The target is the bacterial Rho-binding antiterminator, with this sequence: MNATYQSYRPINCEFHDLLEDLATARRLTRVAYLDDAGTMRRGDGVITDVYARQGEEFLSMDSGETIRLDRLVEVHGQTLASFGNADGCAL

The starting binder is a nanobody, numbered sequentially along its chain: QLQLVESGGGLVQAGGSLRLSCTASGSALVMGWFRQGPGKEREFVASILIYNGITYYVDSVKGRFTISRDNAKNTLYLQMNSLKSEDTAVYYCAAWTEDSNGGSYHWGKGTRVTVSS

The predicted pose of the binder on its target:
Amino acid sequence: MNATYQSYRPINCEFHDLLEDLATARRLTRVAYLDDAGTMRRGDGVITDVYARQGEEFLSMDSGETIRLDRLVEVHGQTLASFGNADGCAL
Amino acid sequence: QLQLVESGGGLVQAGGSLRLSCTASGSALVMGWFRQGPGKEREFVASILIYNGITYYVDSVKGRFTISRDNAKNTLYLQMNSLKSEDTAVYYCAAWTEDSNGGSYHWGKGTRVTVSS
């Protein structure tokens, strides 16, 4: 059973920068996100990569989990909602 | 604490439509609908991220059900079209909120939907 995603919507640029900073610092990071089944999941780990593929953006965790950035709800104590809606970053 | 009150369930003929509502007493980060059919486990139906409006659906309802939210009324909707007998279930409103453990789901009491041939 898989949830069907809407078209990717870029996240707020400052939130994206936070993800990059956490990855660069190899910081142990708690995340909450919607999984492929549409269910909220929690994970603790290190973000190992933040990348773009075919117009969508992703992060990878050291657990092997890959998460599309617009499915994130909270990272490292910061909710995506607290950054507001954004058109996304240039690049 | 967060209160979720569903309404709109009932008896409907196959091929018909029904709209479920869920009024929340407070804020949530994610809201959604789950259902439990006779003799089955509770299954995901649809969800919406509150801050950006992105929606998710289980494959079996894609194209027939639409989740939406009225921000002013703090009310979640599930528009169900082209109903089939297999959609017969108790439908539960669910909301994910932040807490000291990184969040948890809160559940309504459910509203019964019966689809007859």
């Amino acid at each position: 059973m898989n949830a069907t995603y809407q078209s990717y919507r870029p996240i707020n640029c400052e939130f994206h920068d936070l993800l990059e900073d956490l990855a660069t610092a190899r910081r142990l990071t708690r995340v909450a996100y919607l999984d492929d089944a549409g269910t909220m999941r929690r994970g603790d780990g290190v973000i190992t990569d933040v990348y773009a593929r075919q117009g969508e953006e992703f992060l990878s965790m050291d657990s092997g989990e890959t998460i599309r950035l617009d499915r994130l709800v909270e990272v490292h104590g910061q909710t995506l909602a607290s950054f507001g809606n954004a058109d996304g970053c240039a690049l | 604490q967060l209160q979720l009150v569903e309404s709109g369930g009932g008896l409907v003929q196959a091929g018909g439509s029904l709209r479920l509502s869920c009024t929340a007493s407070g804020s949530a980060l994610v809201m959604g609908w789950f259902r439990q059919g006779p003799g089955k486990e509770r299954e995901f139906v649809a969800s919406i991220l509150i801050y950006n409006g992105i929606t998710y659906y289980v494959d079996s309802v894609k194209g027939r059900f639409t989740i939406s939210r009225d921000n002013a009324k703090n009310t979640l909707y599930l528009q169900m079209n082209s109903l089939k007998s297999e959609d017969t279930a108790v439908y539960y409103c669910a909301a994910w909120t932040e807490d000291s453990n990184g969040g948890s789901y809160h559940w309504g009491k459910g509203t019964r939907v019966t689809v007859s041939s």

All structures and effects of substitutions described here are computed predictions rather than measurements.

Is the variant with Leu49 to Asp and Trp96 to Phe predicted to outperform the starting nanobody? No, it underperforms. Leu49 originally rests on the target's Leu34 and Trp96 on its Met40, while the variant cannot be placed reliably. A charge facing leucine and a smaller ring facing methionine could both weaken this hydrophobic contact.

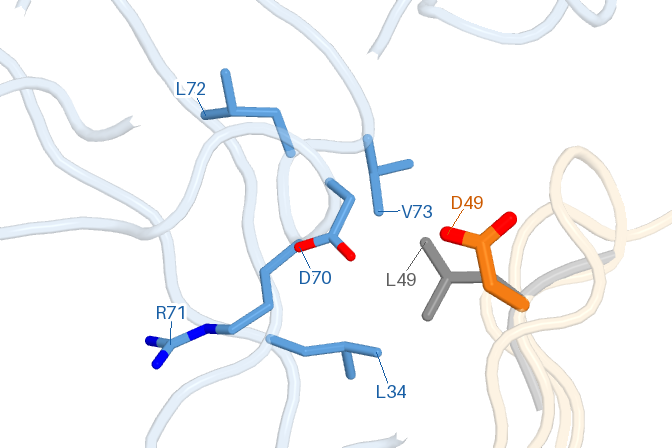
Leu49 to Asp, laid onto the earlier pose, with the old side chain gray, the new one orange and target residues, including Leu34 and Arg71, blue. The close-ups each come from a single predicted structure, whose polar contacts are dashed; the text follows the consensus of the predictions, so the two can differ.

Do Leu49 to Ile and Ser104 to Gly bring a gain in predicted affinity? Yes, it improves, making this the best design so far. Ile49 keeps the target's Leu34 and also reaches its Arg71, while position 104 has no stable contact before or after. Isoleucine's branching may fit better, though the two substitutions cannot be separated.

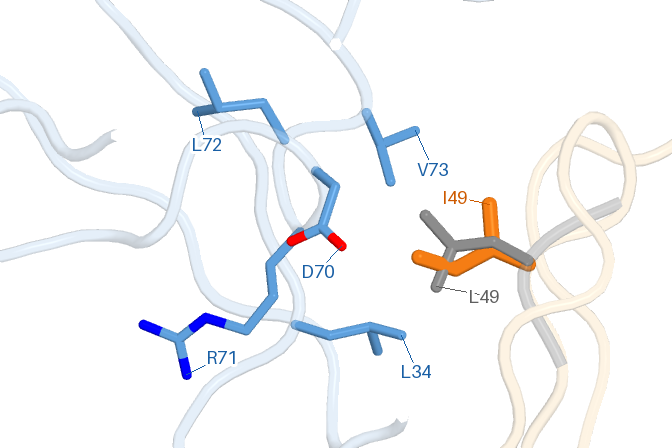
Leu49 to Ile beside target Leu34, Arg71 and Val73.

Is the variant with Ile49 to Leu and Asn52 to Thr expected to be a poorer binder? Yes, poorer than the best design so far. Its pose is uncertain, but the substitutions may disturb Ile49's fit against target Leu34 and Arg71, or the hydrogen bond from Asn52's backbone to target Arg9.

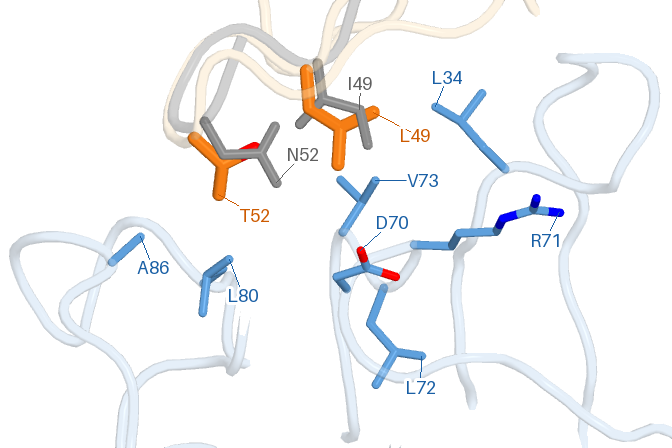
Ile49 to Leu and Asn52 to Thr, with target Leu34, Asp70 and Arg71.

Does Trp96 to Asp give better predicted affinity? No, far poorer, with no dependable pose. Tryptophan lies against the target's Met40 and Arg42. Aspartate could in principle pair with arginine, but a small charged group probably cannot replace the broad surface of the ring.

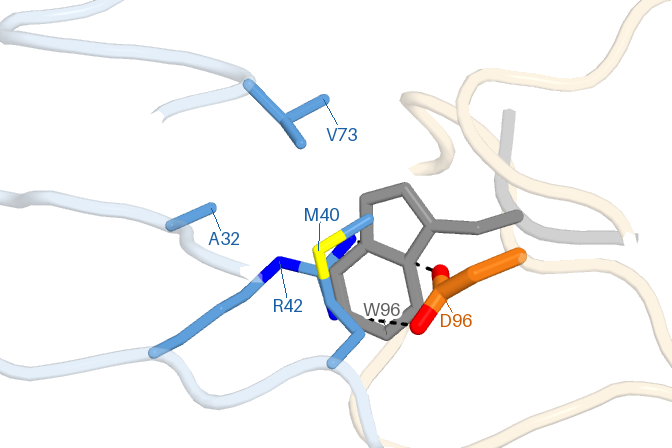
Trp96 to Asp near target Ala32, Met40, Arg42 and Val73.

Do Tyr51 to Leu and Ser100 to Tyr hurt predicted binding? Yes, it suffers badly. Tyr51 normally covers target Leu80 and Ala81, and Ser100's backbone hydrogen-bonds to target Arg42. Losing one ring or adding the other could be responsible, and there is no trustworthy pose to settle it.

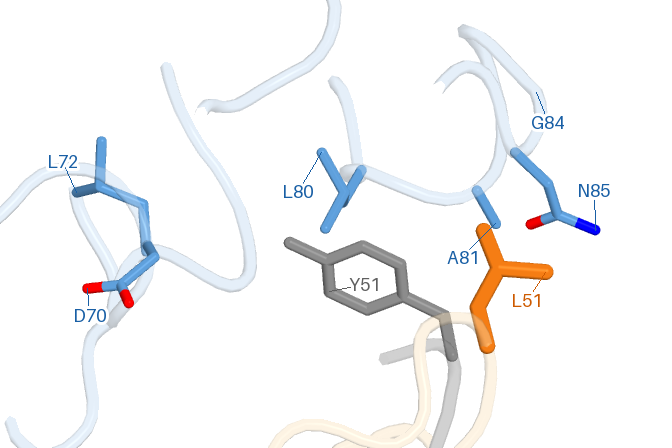
Tyr51 to Leu beside target Leu80, Ala81 and Asn85.

How does modelled binding shift, if at all, with Ser100 to Asn? It hardly shifts, and serine stays. Position 100 loses its backbone bond to target Arg42, and the binder's Tyr105 loses its bond to the backbone of target Met40, which suggests that neither is essential.

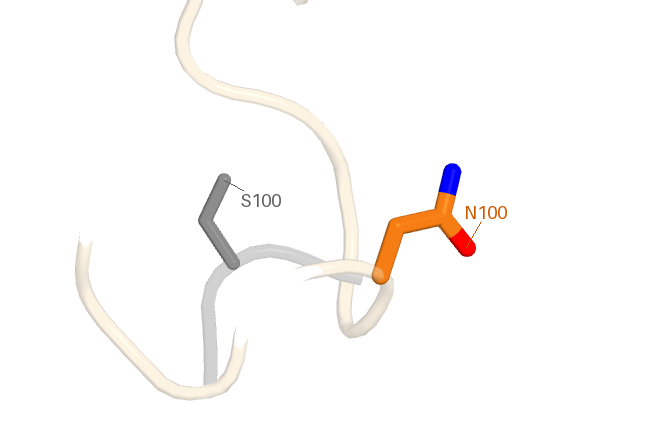
Ser100 to Asn, with the old binder laid onto the new pose and no target residue close enough to draw.

Is the Glu98 to Ile variant predicted to outperform the best design so far? Yes, and it takes over that place. Glutamate touched target Thr79, whereas isoleucine leans on target Glu74, and the binder's Trp96 adds contacts with target Ala32 and Val73. Glu98 sat near Glu74 in the starting design, so this step plausibly trades charge repulsion for packing.

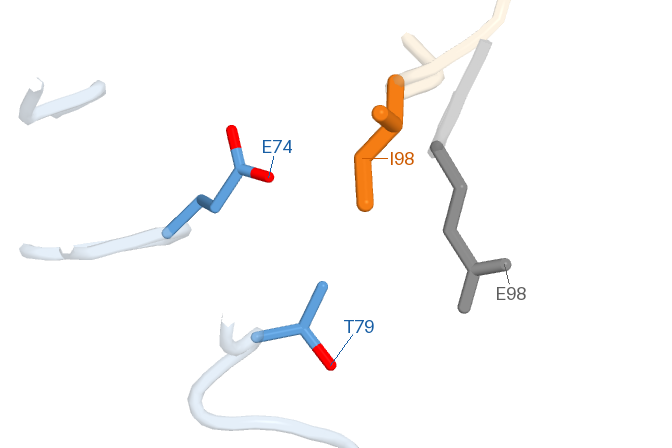
Glu98 to Ile beside target Glu74 and Thr79.

Do Ser47 to Thr and Asn52 to Lys raise computed affinity? No, they reduce it. Position 47 only grazes the target either way. Lys52 keeps the backbone bond to target Arg9, but bonds to the target's backbone at Pro10, where Asn52 used Asp70. The binder's Ile54 also loses contact with Arg9, so the longer side chain may unsettle this loop.

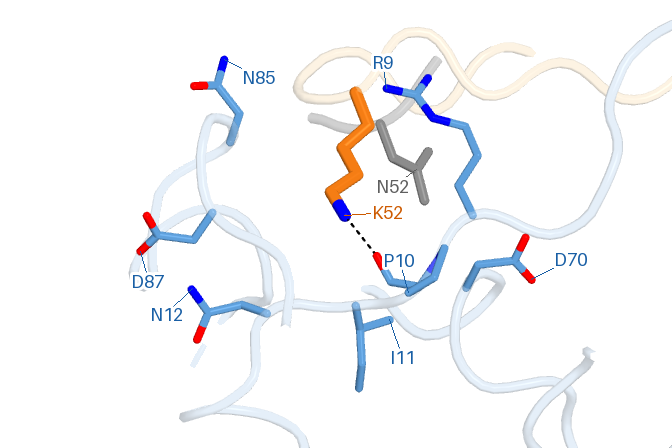
Asn52 to Lys near target Arg9, Pro10 and Asp70.

Does Asn52 to Thr alone make a poorer binder in the prediction? Yes, a far poorer one, which cannot be positioned with confidence. This step isolates Asn52, which links target Arg9 and the backbone of target Asp70. Threonine is shorter and branches near the backbone, so it probably cannot reproduce that geometry.

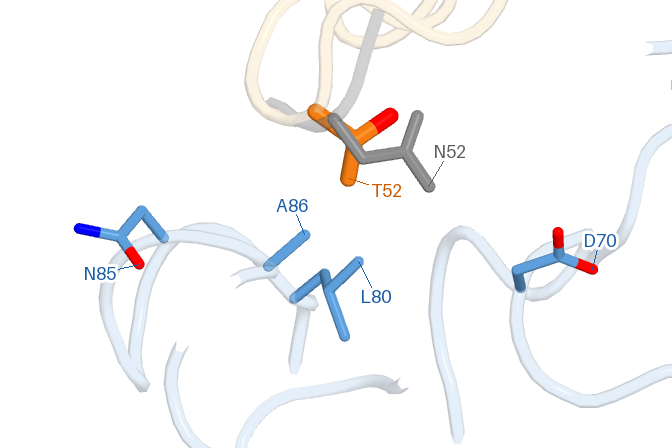
Asn52 to Thr with target Asp70, Leu80 and Asn85.

Does Asn52 to Thr together with Ile54 to Leu give better predicted affinity? No, poorer, though the drop is smaller than with Thr52 alone. Thr52 holds target Arg9 through its backbone but lacks the bond to target Asp70. Leu54 rests on target Gln6 and Asp70, and the binder's Gly53 gains a backbone bond to Gln6. Leucine seems to compensate in part.

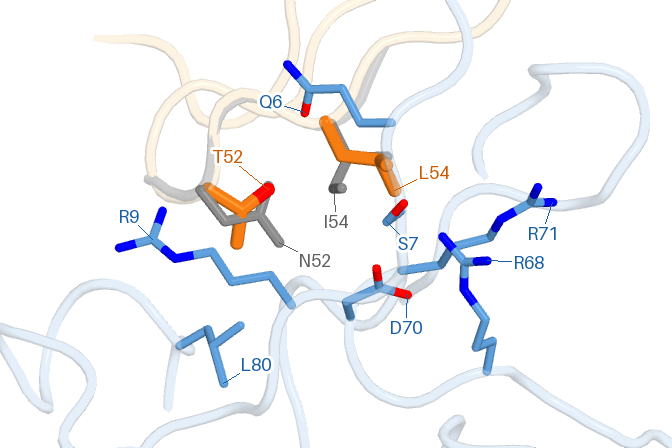
Ile54 to Leu and Asn52 to Thr among target Gln6, Arg9 and Asp70.

Are Val30 to Thr and Tyr56 to His expected to hurt binding? Yes, severely, and no reliable pose emerges. Val30 sits against target Met40 and Tyr56 against target Gly38. Both replacements are more polar, which may suit this largely nonpolar patch poorly.

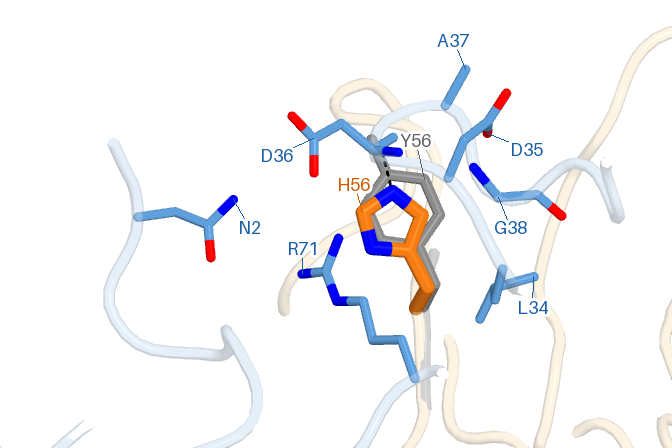
Tyr56 to His near target Leu34, Gly38 and Arg71.

How does predicted binding respond to Gly53 to Ile and Tyr56 to Phe? It shifts downward. Phe56 exchanges target Gly38 for Leu34 and Arg71, Ile53 only brushes target Gln6, and the binder's Leu29 leaves target Thr79. The contacts offer no clear explanation, although the loop may need glycine's flexibility.

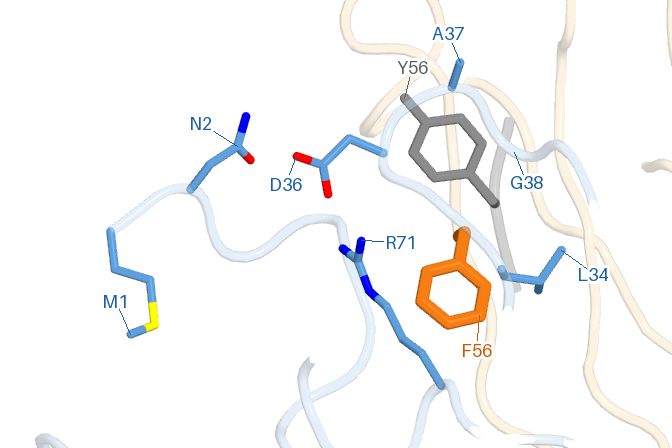
Tyr56 to Phe with target Leu34, Gly38 and Arg71.

Is the variant with Ser47 to Asn and Gly102 to Tyr predicted to outperform the best design so far? No, it underperforms. Asn47 still only skims target Leu34 and Gly38, and Tyr102 finds no lasting partner where glycine lightly touched target Arg42. The added bulk appears to buy little and may strain the loop.

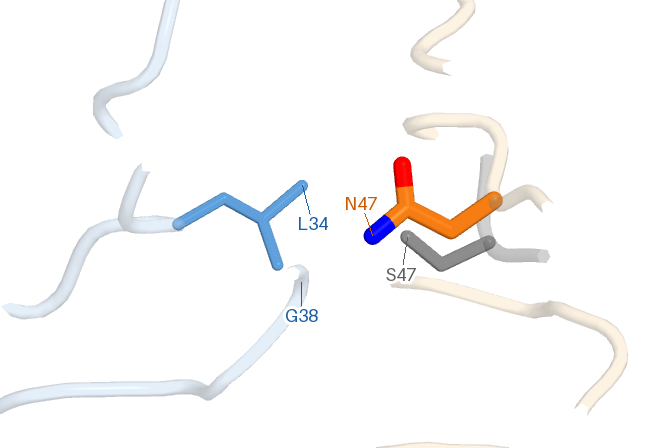
Ser47 to Asn near target Leu34 and Gly38.

Do Ile54 to Leu and Tyr56 to Phe bring a gain in modelled affinity? Yes, a large one, and both are carried forward. Leu54 keeps target Gln6 and Asp70 and trades Arg9 for Arg71, while the binder's Gly53 picks up Arg9 through its backbone. Phe56 spans target Leu34, Gly38 and Arg71. Together with Ile49, both now touch that arginine, plausibly enclosing its hydrocarbon stem. Each appeared earlier in a losing pair, which shows how a partner can obscure a substitution's value.

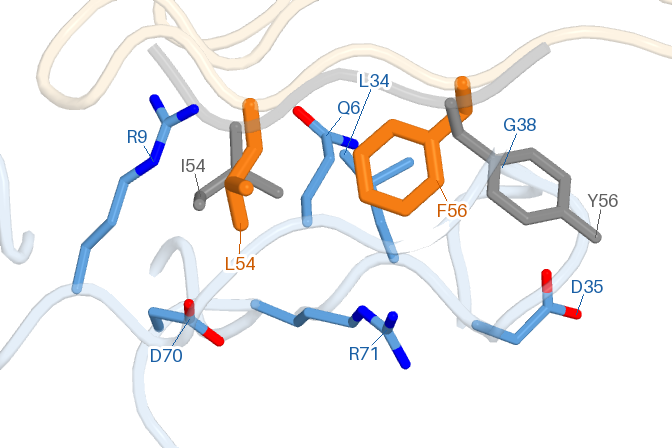
Tyr56 to Phe and Ile54 to Leu around target Gln6, Leu34, Asp70 and Arg71.

Is the variant with Asn52 to Pro and Leu54 to Tyr expected to bind more poorly? Yes, it is a poorer binder. The pose shifts, and Pro52 meets target Leu80 without asparagine's hydrogen bonds. Tyr54 reaches target Arg9 and the backbone of Pro10 but leaves Gln6 and Arg71. The new contacts apparently do not repay those lost.

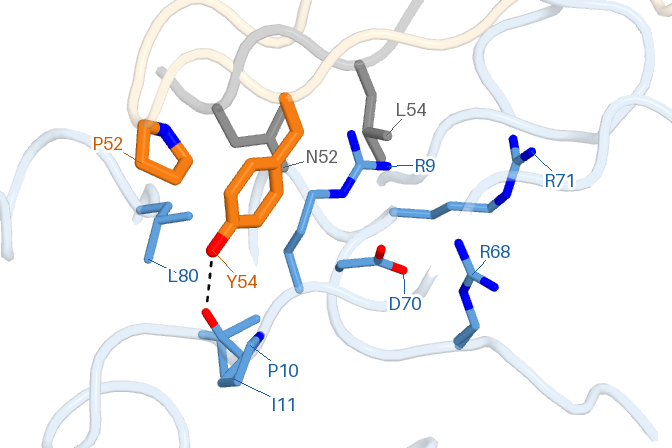
Leu54 to Tyr and Asn52 to Pro with target Arg9, Pro10, Asp70 and Leu80.

Do Asn52 to Gln and Leu54 to Trp give better computed affinity? No, far poorer. The binder moves again: Gln52 lies on target Leu80, the binder's Tyr51 loses that residue, and Trp54 touches target Arg9 and Asp70. Glutamine retains an amide yet makes neither of Asn52's bonds, suggesting that length matters, though tryptophan's bulk could also be responsible.

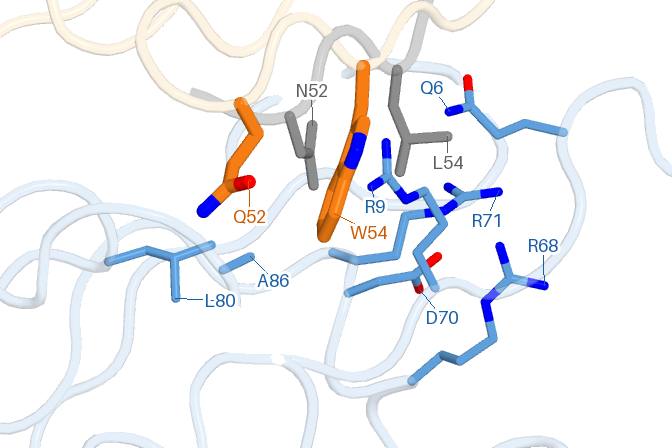
Leu54 to Trp and Asn52 to Gln with target Arg9, Asp70 and Leu80.

Would Ile49 to Val and Leu54 to Asp hurt predicted binding? Yes, greatly. Asp54 forms a salt bridge with target Arg9, but the pose changes, Val49 scarcely reaches target Leu34, and the binder's Asn52 loses its hydrogen bonds. Reduced packing and a negative charge near target Asp70 probably outweigh the new ion pair.

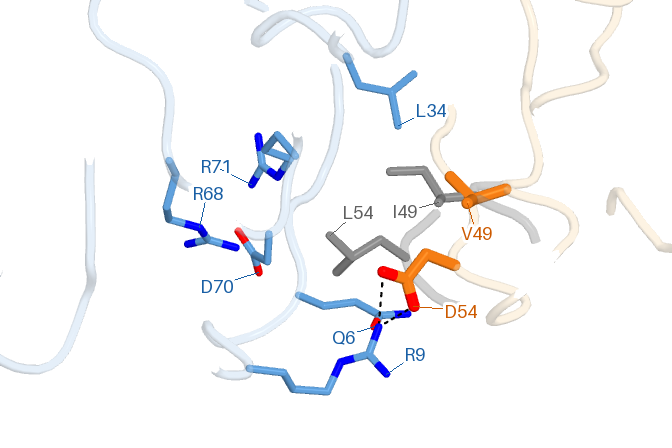
Leu54 to Asp and Ile49 to Val near target Arg9, Leu34 and Asp70.

How does modelled binding shift, if at all, with Tyr51 to Phe and Phe56 to Leu? It falls. Phe51 preserves the contacts with target Leu80 and Ala81. Leu56 keeps target Leu34 but exchanges Gly38 and Arg71 for Asp36 and the target's N-terminal stretch, while the binder's Val30 loses target Leu34 and Val73. This hints that the ring at 56 matters, without clearing the change at 51.

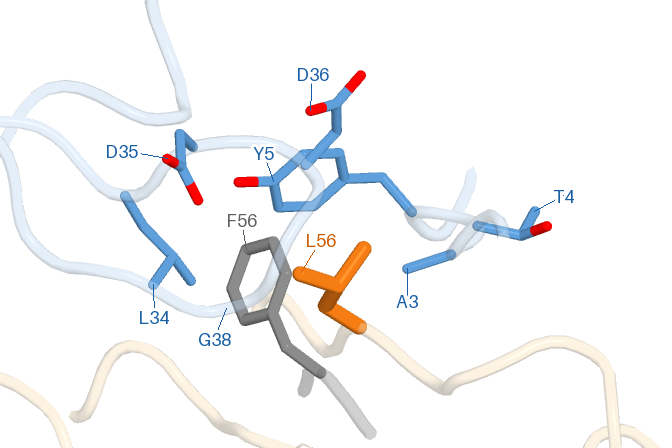
Phe56 to Leu beside target Ala3, Thr4, Tyr5, Leu34 and Asp36.

Is the Thr55 to Met variant predicted to outperform the best design so far? No, it is on par, and threonine stays. Both residues bond to target Gln6 through their backbone, and methionine's extra side-chain contact with that loop residue seems to add little.

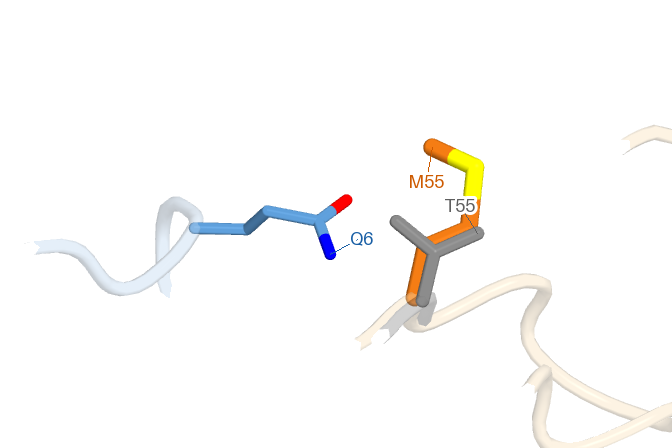
Thr55 to Met beside target Gln6.

The best design overall combines Leu49 to Ile, Ile54 to Leu, Tyr56 to Phe, Glu98 to Ile and Ser104 to Gly. It is predicted to bind far better than the start, with moderate confidence in the modelled interface.

Its sequence is: QLQLVESGGGLVQAGGSLRLSCTASGSALVMGWFRQGPGKEREFVASIIIYNGLTFYVDSVKGRFTISRDNAKNTLYLQMNSLKSEDTAVYYCAAWTIDSNGGGYHWGKGTRVTVSS

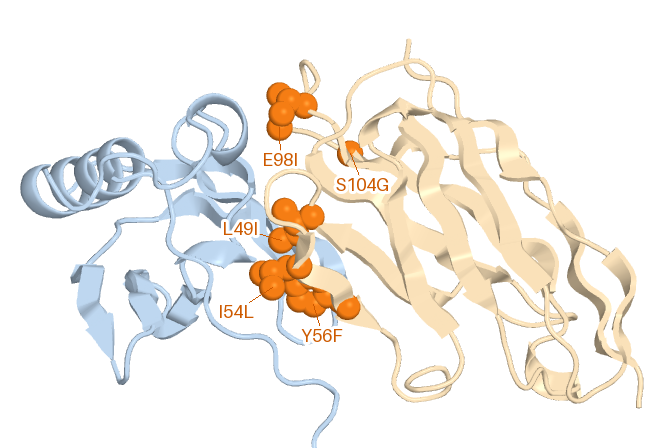
The final complex, with the target pale blue, the binder pale orange and side chains that differ from the start as orange spheres.

Against this target, the predictions favor a close hydrophobic fit around its Leu34 and Arg71, supplied by the binder's Ile49, Leu54 and Phe56. They also favor tryptophan at binder position 96 against target Met40, and a nonpolar residue over an acid at 98 beside target Glu74. Valine at binder position 30 and an aromatic ring at 51, over target Leu80 and Ala81, look worth keeping, though that evidence comes from paired substitutions.

The main polar anchor appears to be the binder's Asn52, bonded to target Arg9 and the backbone of Asp70, and every variant replacing it fares worse. On the binder, the predictions argue against aspartate at 96 and, less directly, against aspartate at 49 or 54, large rings at 54, and bulky replacements for Gly53 or Gly102. Positions 55 and 100 each tolerate a substitution without a predicted gain.